Scientist: A tyrosine on a helix, with methionines and charged residues nearby, marks this site on a hemerythrin HHE cation binding domain-containing protein from Natranaerovirga. The binder is a nanobody, numbered sequentially along its chain.

The target sequence is: MRQLQMLNKQHKGIYELINEIKRLTNESVNKNANTIAMKINKLAGILKIHLSSEDKYMYPSLMNNKDEKVSYIAQDFVKEMGGLSETFKDYKTQFNTVTKIVNNIDDFKIHTNTVLTKLQERLTREDTQLYQMIEKI

The starting design is: EVQLVESGGGLVQPGGSLRLSCAASDYPVSNLIVGWYRQAPGKGREFVAAIINRRRTEYADSVKGRFTISRDNSKNTVYLQMNSLRAEDTAVYYCAARGYSAFGDEYWGQGTQVTVSS

The predicted pose of the binder on its target:
């Protein structure tokens, strides 16, 4: 229960940060570029901590579960995570400074919407599927 | 920190068998994706086999049907059973491990020499 509470809190912080980046982007990329870059770097750090927490506290019991349905679902989540991790790493590398953002505003707006929406949707599926399975174990 | 120690390498004739061991310390192997890689002289390191969890294993095409990866959680050890060995299997074999997310560090053993020769 303590580990699940920690994971839920981490999700809440990630959701808030994603929403802030999207809001600042919709308001004005030029005006907000410094704050946006800072928040992208913060998001990367929090996400790394969160994924490390899931590797330590969640995935071992799901991946090695005696119930094949549970482990099969967890395997699908692990496989998907590889692609999303690479996509987010590329996004961060592309847009983690003021210069990178303001030199490519149209691309930045498109990738912010697509990459951060995918990340948010993936975390929501953890809330509704994986975290519910952990509670029943 | 995860520490990995390989053993079981040696000299074997073509068609022979060897079993490599990768013993982990300070962390359960059941919590890791563990794989074997090999490097022949003058070549890059290449993937051989991996065990993802109790039901999922992956193999390079060149070793399918001849090599079997397995895990013994009670000994905290991953094995590579190598059968029908060929000269081209001669290499230093390395054990490597990582967590399930793509963000974690990779841990590598020191390597163990496998030589297939008449």
């Amino acid at each position: 229960m303590r580990q699940l509470q920690m994971l839920n809190k981490q999700h809440k912080g990630i959701y808030e940060l994603i929403n802030e980046i999207k809001r600042l982007t919709n308001e004005s990329v030029n005006k907000n570029a410094n704050t946006i870059a800072m928040k992208i770097n913060k998001l990367a750090g929090i996400l790394k901590i969160h994924l490390s927490s899931e590797d330590k506290y969640m995935y071992p019991s799901l991946m090695n579960n005696k119930d094949e349905k549970v482990s099969y679902i967890a395997q699908d989540f692990v496989k998907e995570m590889g692609g999303l991790s690479e996509t987010f790493k590329d996004y961060k590398t592309q847009f983690n400074t003021v210069t990178k953002i303001v030199n490519n505003i149209d691309d930045f707006k498109i990738h912010t919407n697509t990459v951060l929406t995918k990340l948010q949707e993936r975390l929501t599926r953890e809330d509704t599927q994986l975290y519910q399975m952990i509670e029943k174990i | 920190e995860v520490q990995l120690v390989e053993s079981g390498g040696g000299l074997v004739q073509p068609g022979g068998s060897l079993r490599l061991s990768c013993a982990a310390s300070d962390y359960p192997v059941s919590n890791l994706i563990v794989g074997w890689y090999r490097q022949a002289p003058g070549k890059g390191r290449e993937f051989v086999a991996a065990i993802i969890n109790r039901r999922r294993t992956e193999y390079a095409d060149s070793v399918k049907g001849r090599f079997t990866i397995s895990r013994d959680n009670s000994k905290n050890t991953v094995y590579l059973q190598m059968n029908s060995l060929r000269a081209e299997d001669t290499a230093v074999y390395y054990c490597a491990a990582r967590g399930y997310s793509a963000f974690g560090d990779e841990y590598w053993g020191q390597g163990t020499q496998v030589t297939v020769s008449s």

Where does it sit?

Colleague: Its CDR3 loop lies against the target's helical surface around Asp55 and Tyr59, while CDR2 reaches Met63 and the loop beyond. Every structure and outcome here is computed, not measured.

Scientist: The first trial combines N53R in CDR2 with S101R and A102V in CDR3. Is that likely to harm binding?

Colleague: Yes, it is predicted to be very harmful. The binder's Asn53 originally hydrogen-bonds to the backbone of target Met63, Ser101 to target Asp55, and Ala102 packs against target Gly82. The variant has no reliable placement. Larger side chains may crowd these spots, but no single mutation can be blamed.

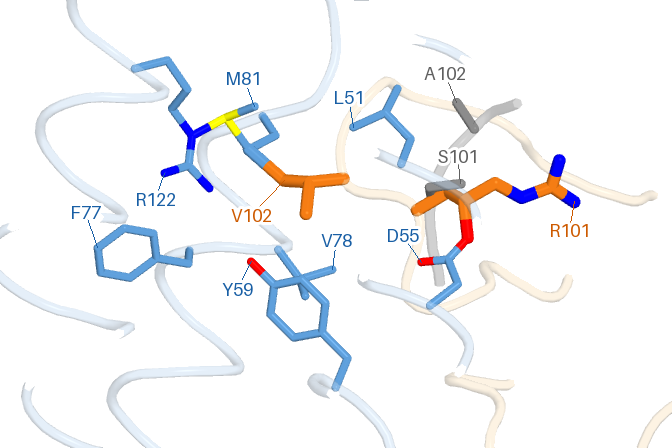
S101R and A102V near target Asp55, Tyr59 and Met81, with old side chains gray, new ones orange and target residues blue. Each close-up shows one of several predicted models, with close polar atoms joined by dashes; a bond that most other predictions lack is treated as absent in the text.

Scientist: Is complex formation favoured or disfavoured by S30D in CDR1 with S101H and F103V in CDR3?

Colleague: Favoured, in the prediction, so this becomes the running best. The binder's His101 keeps serine's hydrogen bonds to target Asp55 and adds packing on Leu51, Tyr59, Val78 and Met81. A polar ring plausibly suits an acid bordered by greasy residues, though this mutation isn't isolated. Binder Val103 retains only target Leu51 from phenylalanine's contacts, and Asp30 keeps the backbone bond to target Asn64.

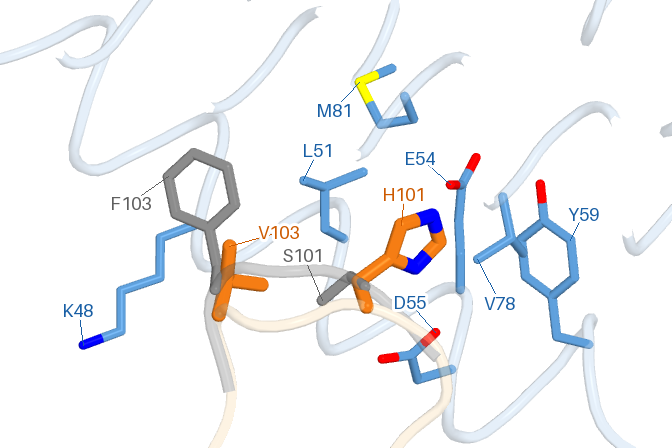
S101H and F103V beside target Leu51, Asp55, Tyr59, Val78 and Met81.

Scientist: Would N53L, Y100D and H101N make it a weaker binder or not?

Colleague: Yes, much weaker by prediction, with no dependable pose. Besides the polar side chain at binder position 53, this removes both rings, Tyr100 and His101, that cover target Tyr59 and Val78. Small polar replacements probably cover that surface poorly, and Asp100 may repel target Asp55.

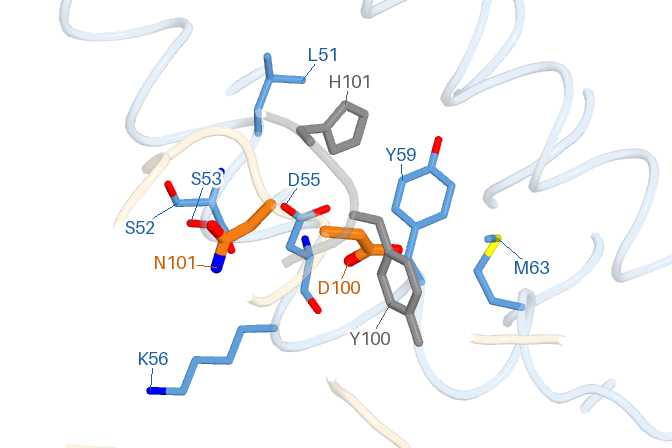
Y100D and H101N laid onto the earlier design's pose, near target Asp55, Tyr59 and Met63.

Scientist: Say we engineer R55W into CDR2. Gain, loss or no real change?

Colleague: A predicted gain, and it is carried forward. The binder's arginine hydrogen-bonds to target Ser71 and the backbone of Asn65 and Lys66, and packs on Glu68. Tryptophan keeps the Asn65 bond and lies across Lys66, Asp67, Glu68 and Ser71. This mutation stands alone, so I infer that broad ring packing suits this loop better than a positive charge, despite its acids.

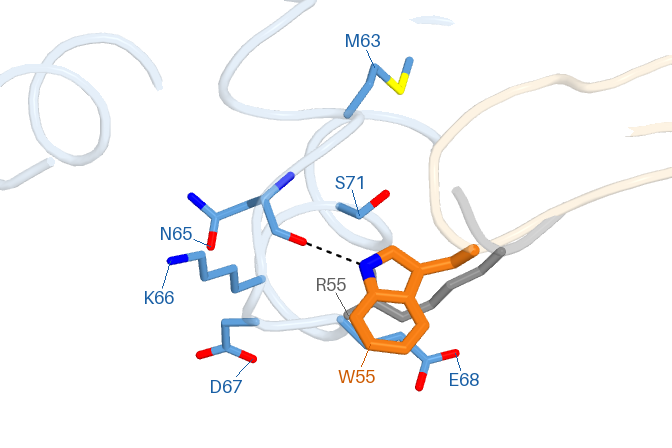
R55W against target Asn65, Lys66, Asp67, Glu68 and Ser71.

Scientist: Does the variant with Y27V in CDR1, Y100V and V103G bind more poorly than the running best, or more strongly?

Colleague: Far more poorly, the model says. Binder position 27 lets go of target Lys56, and position 103 of target Leu51. Binder Val100 still touches target Tyr59, Met63 and Val78, but loses Pro60 and the hydrogen bonds to Asp55 and Asn64. Shrinking all these side chains probably leaves too little surface in contact.

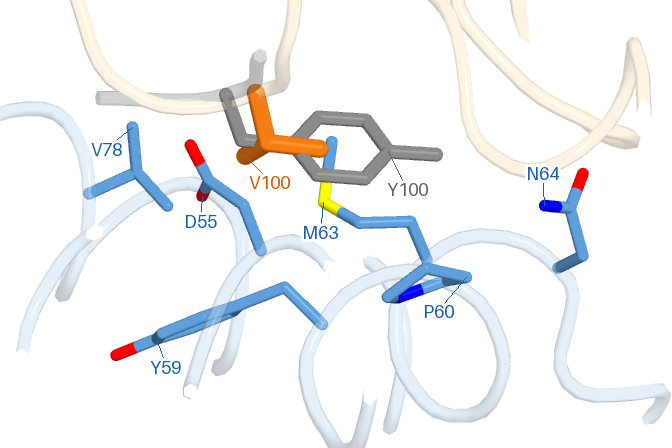
Y100V near target Asp55, Tyr59, Pro60, Met63, Asn64 and Val78.

Scientist: Summarise the consequence of N53S, R98E and Y100W.

Colleague: Enhanced predicted binding, making this the running best. The binder's Trp100 covers the same target residues as tyrosine, Asp55, Tyr59, Pro60, Met63 and Val78, though the hydrogen bond to Asn64 goes. Binder Ser53 still touches target Met63, whose backbone now pairs with that of binder Arg54. Position 98 in CDR3 makes no lasting contact either way. The larger ring may fill the patch better, but the credit can't be divided.

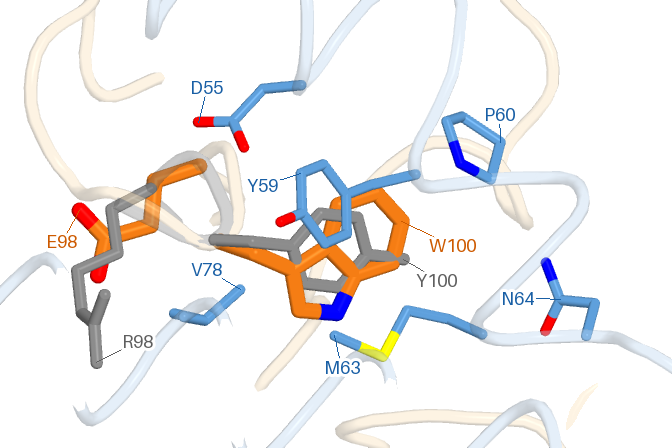
Y100W and R98E, with target Asp55, Tyr59, Pro60, Met63 and Val78.

Scientist: Is G99A, in CDR3, likely to harm binding?

Colleague: Yes, likely harmful in the prediction. The binder's glycine only grazes target Asp55. Alanine packs against it, but neighbouring Trp100 loses its backbone hydrogen bond to that aspartate, and binder Trp55 loses touch with target Asp67. Even a methyl group seems enough to disturb how the loop sits.

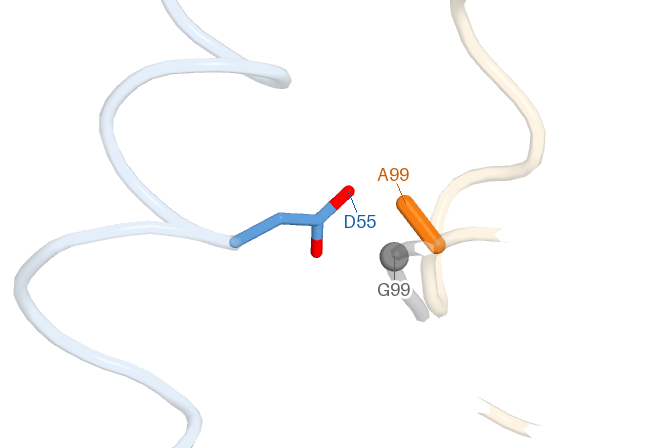
G99A beside target Asp55.

Scientist: Do Y27F, R56E and G99M favour or disfavour the complex?

Colleague: They strongly disfavour it, as computed. Binder Phe27 lacks tyrosine's contact with target Lys56, and Glu56 in CDR2 merely touches target Gln75, where arginine hydrogen-bonds. Binder Met99 packs on target Asp55 and Lys56, but Trp100's backbone bond disappears again. That echoes alanine, suggesting a side chain at 99 contributes to the loss.

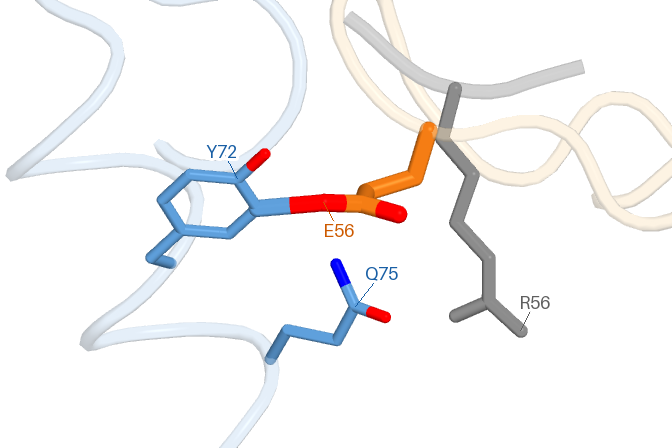
R56E near target Tyr72 and Gln75.

Scientist: Can you tell me whether Y27D, N31V and W55M make the binder weaker?

Colleague: Yes, it is expected to be far weaker. In CDR1, Val31 touches target Pro60 just as asparagine does, but Asp27 loses target Lys56 despite the opposite charge. Binder Met55 keeps only target Glu68, giving up Lys66, Asp67 and the Asn65 bond. A flexible chain appears a poor substitute for the flat ring, though the CDR1 mutations may share the blame.

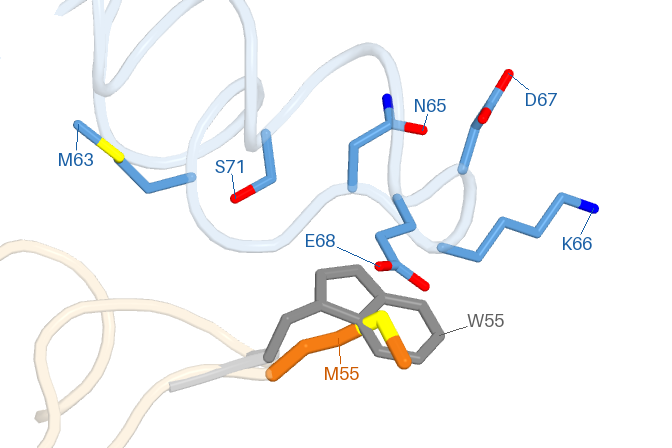
W55M beside target Asn65, Lys66, Asp67 and Glu68.

Scientist: Suppose we introduce Y27V, W100S and H101Y. Gain, loss or no real change?

Colleague: A large predicted loss, with no trustworthy pose from which to read new contacts. The binder gives up the ring against target Lys56 and the ring over Pro60 and Met63. Tyrosine at binder position 101 may also be too long for histidine's place by target Asp55, but that is conjecture.

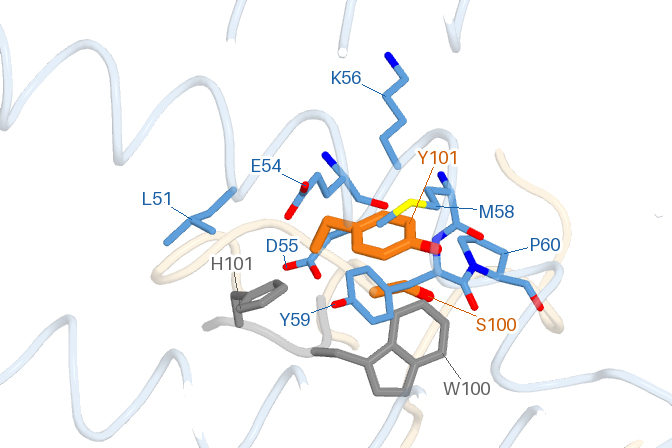
H101Y and W100S laid onto the earlier design's pose, near target Leu51, Asp55, Tyr59 and Pro60.

Scientist: With N31S, A102G and E106D, is binding poorer than for the running best, stronger or comparable?

Colleague: Comparable, by prediction, and the running best stays. Binder Ser31 still touches target Pro60, position 102 still just brushes target Asp55, and position 106 in CDR3 has no stable contact. Binder Ser53 gains a hydrogen bond to target Ser71, while Arg54 loses its backbone bond to target Asn64. These peripheral positions seem to tolerate modest trimming.

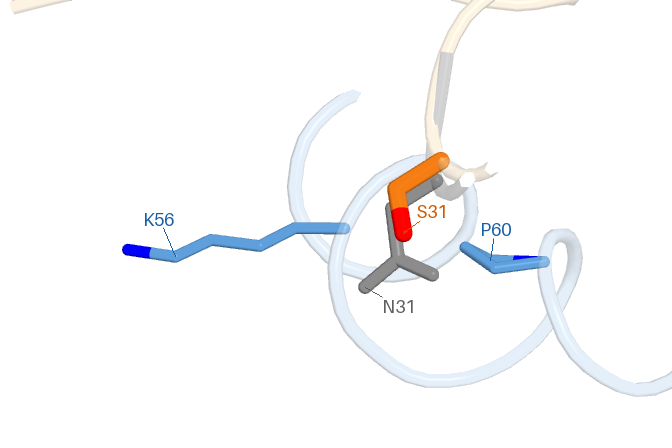
N31S near target Lys56 and Pro60.

Scientist: Summarise what R54L, W55N and H101M do to binding.

Colleague: Greatly reduced predicted binding, and the model can't place the variant with confidence. In the running best, Arg54 and Trp55 hold the target from Met63 to Glu68, while His101 bonds to target Asp55. Methionine cannot reproduce that side-chain bond, so both CDR2 and CDR3 probably lose their grip.

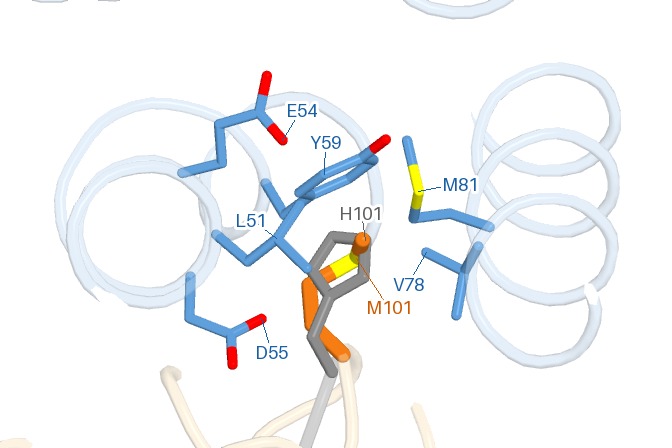
H101M near target Leu51, Asp55, Tyr59, Val78 and Met81.

Scientist: Are R54I, W55R and W100Y likely to harm binding?

Colleague: Yes, very harmful in the prediction. Binder Arg55 and Tyr100 recover their earlier hydrogen bonds, but both reverse mutations from improved designs. Binder Ile54 keeps target Asn64 while losing Lys66 and the backbone pairing with Met63. Extra hydrogen bonds apparently don't compensate for the tryptophans and Arg54 together.

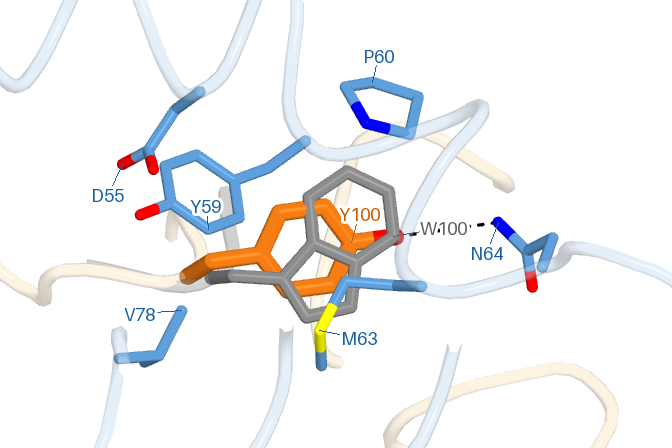
W100Y among target Asp55, Tyr59, Pro60, Met63, Asn64 and Val78.

Scientist: Is the complex favoured or disfavoured by Y27E, N31S and R54F?

Colleague: Heavily disfavoured, as modelled, and no convincing pose emerges. N31S also appears in a neutral variant, so suspicion falls on losing binder Tyr27 against target Lys56, or binder Arg54 along target Asn64 and Lys66. This trial cannot separate them.

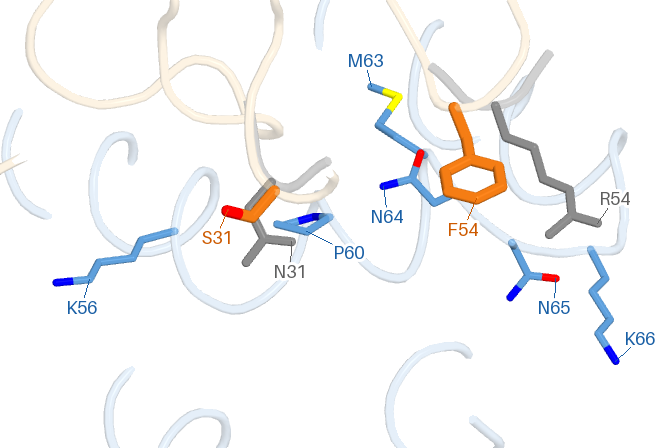
R54F and N31S laid onto the earlier design's pose, near target Pro60, Met63, Asn64 and Lys66.

Scientist: Do D30E, R56K and V103A make it a weaker binder or not?

Colleague: Not weaker, just about equivalent in the prediction, so they aren't carried forward. Binder Glu30 keeps the bond to target Asn64, which uses its backbone, and Ala103 still touches target Leu51 and Ser52. Binder Lys56 packs on target Gln75 without arginine's hydrogen bond, and Arg54's backbone bond to target Asn64 goes. Neither bond looks essential.

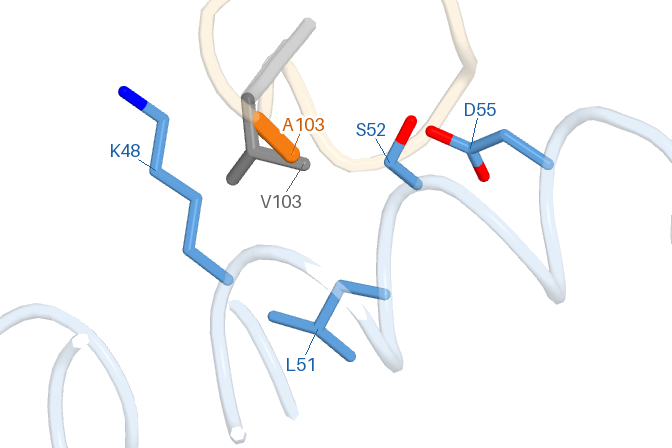
V103A near target Lys48, Leu51, Ser52 and Asp55.

Scientist: Which design is best overall?

Colleague: The one carrying S30D, N53S, R55W, R98E, Y100W, S101H and F103V. It is predicted to bind far better than the start, with a confidently modelled interface.

Its sequence is: EVQLVESGGGLVQPGGSLRLSCAASDYPVDNLIVGWYRQAPGKGREFVAAIISRWRTEYADSVKGRFTISRDNSKNTVYLQMNSLRAEDTAVYYCAAEGWHAVGDEYWGQGTQVTVSS

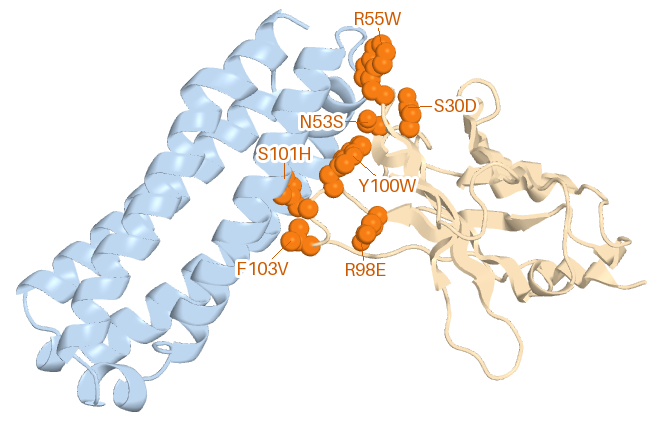
The whole final complex, target pale blue and binder pale orange, with side chains that differ from the start as orange spheres.

Scientist: So what does this target want from a binder?

Colleague: The predictions favour rings in CDR3: tryptophan at 100 over target Tyr59, Pro60, Met63 and Val78, and histidine at 101, bonding to target Asp55 while packing on Leu51 and Met81. Glycine before them seems to let the backbone reach Asp55. In CDR2, they favour tryptophan at 55 along the target's Asn65 to Glu68 stretch.

They also support keeping binder Tyr27 and Arg54, although those are only ever replaced alongside other residues. Binder positions 30, 31, 56, 102, 103 and 106 tolerate conservative mutations. Avoid adding a side chain at 99, shrinking the rings at 55, 100 and 101, or assuming that an opposite charge will beat good packing.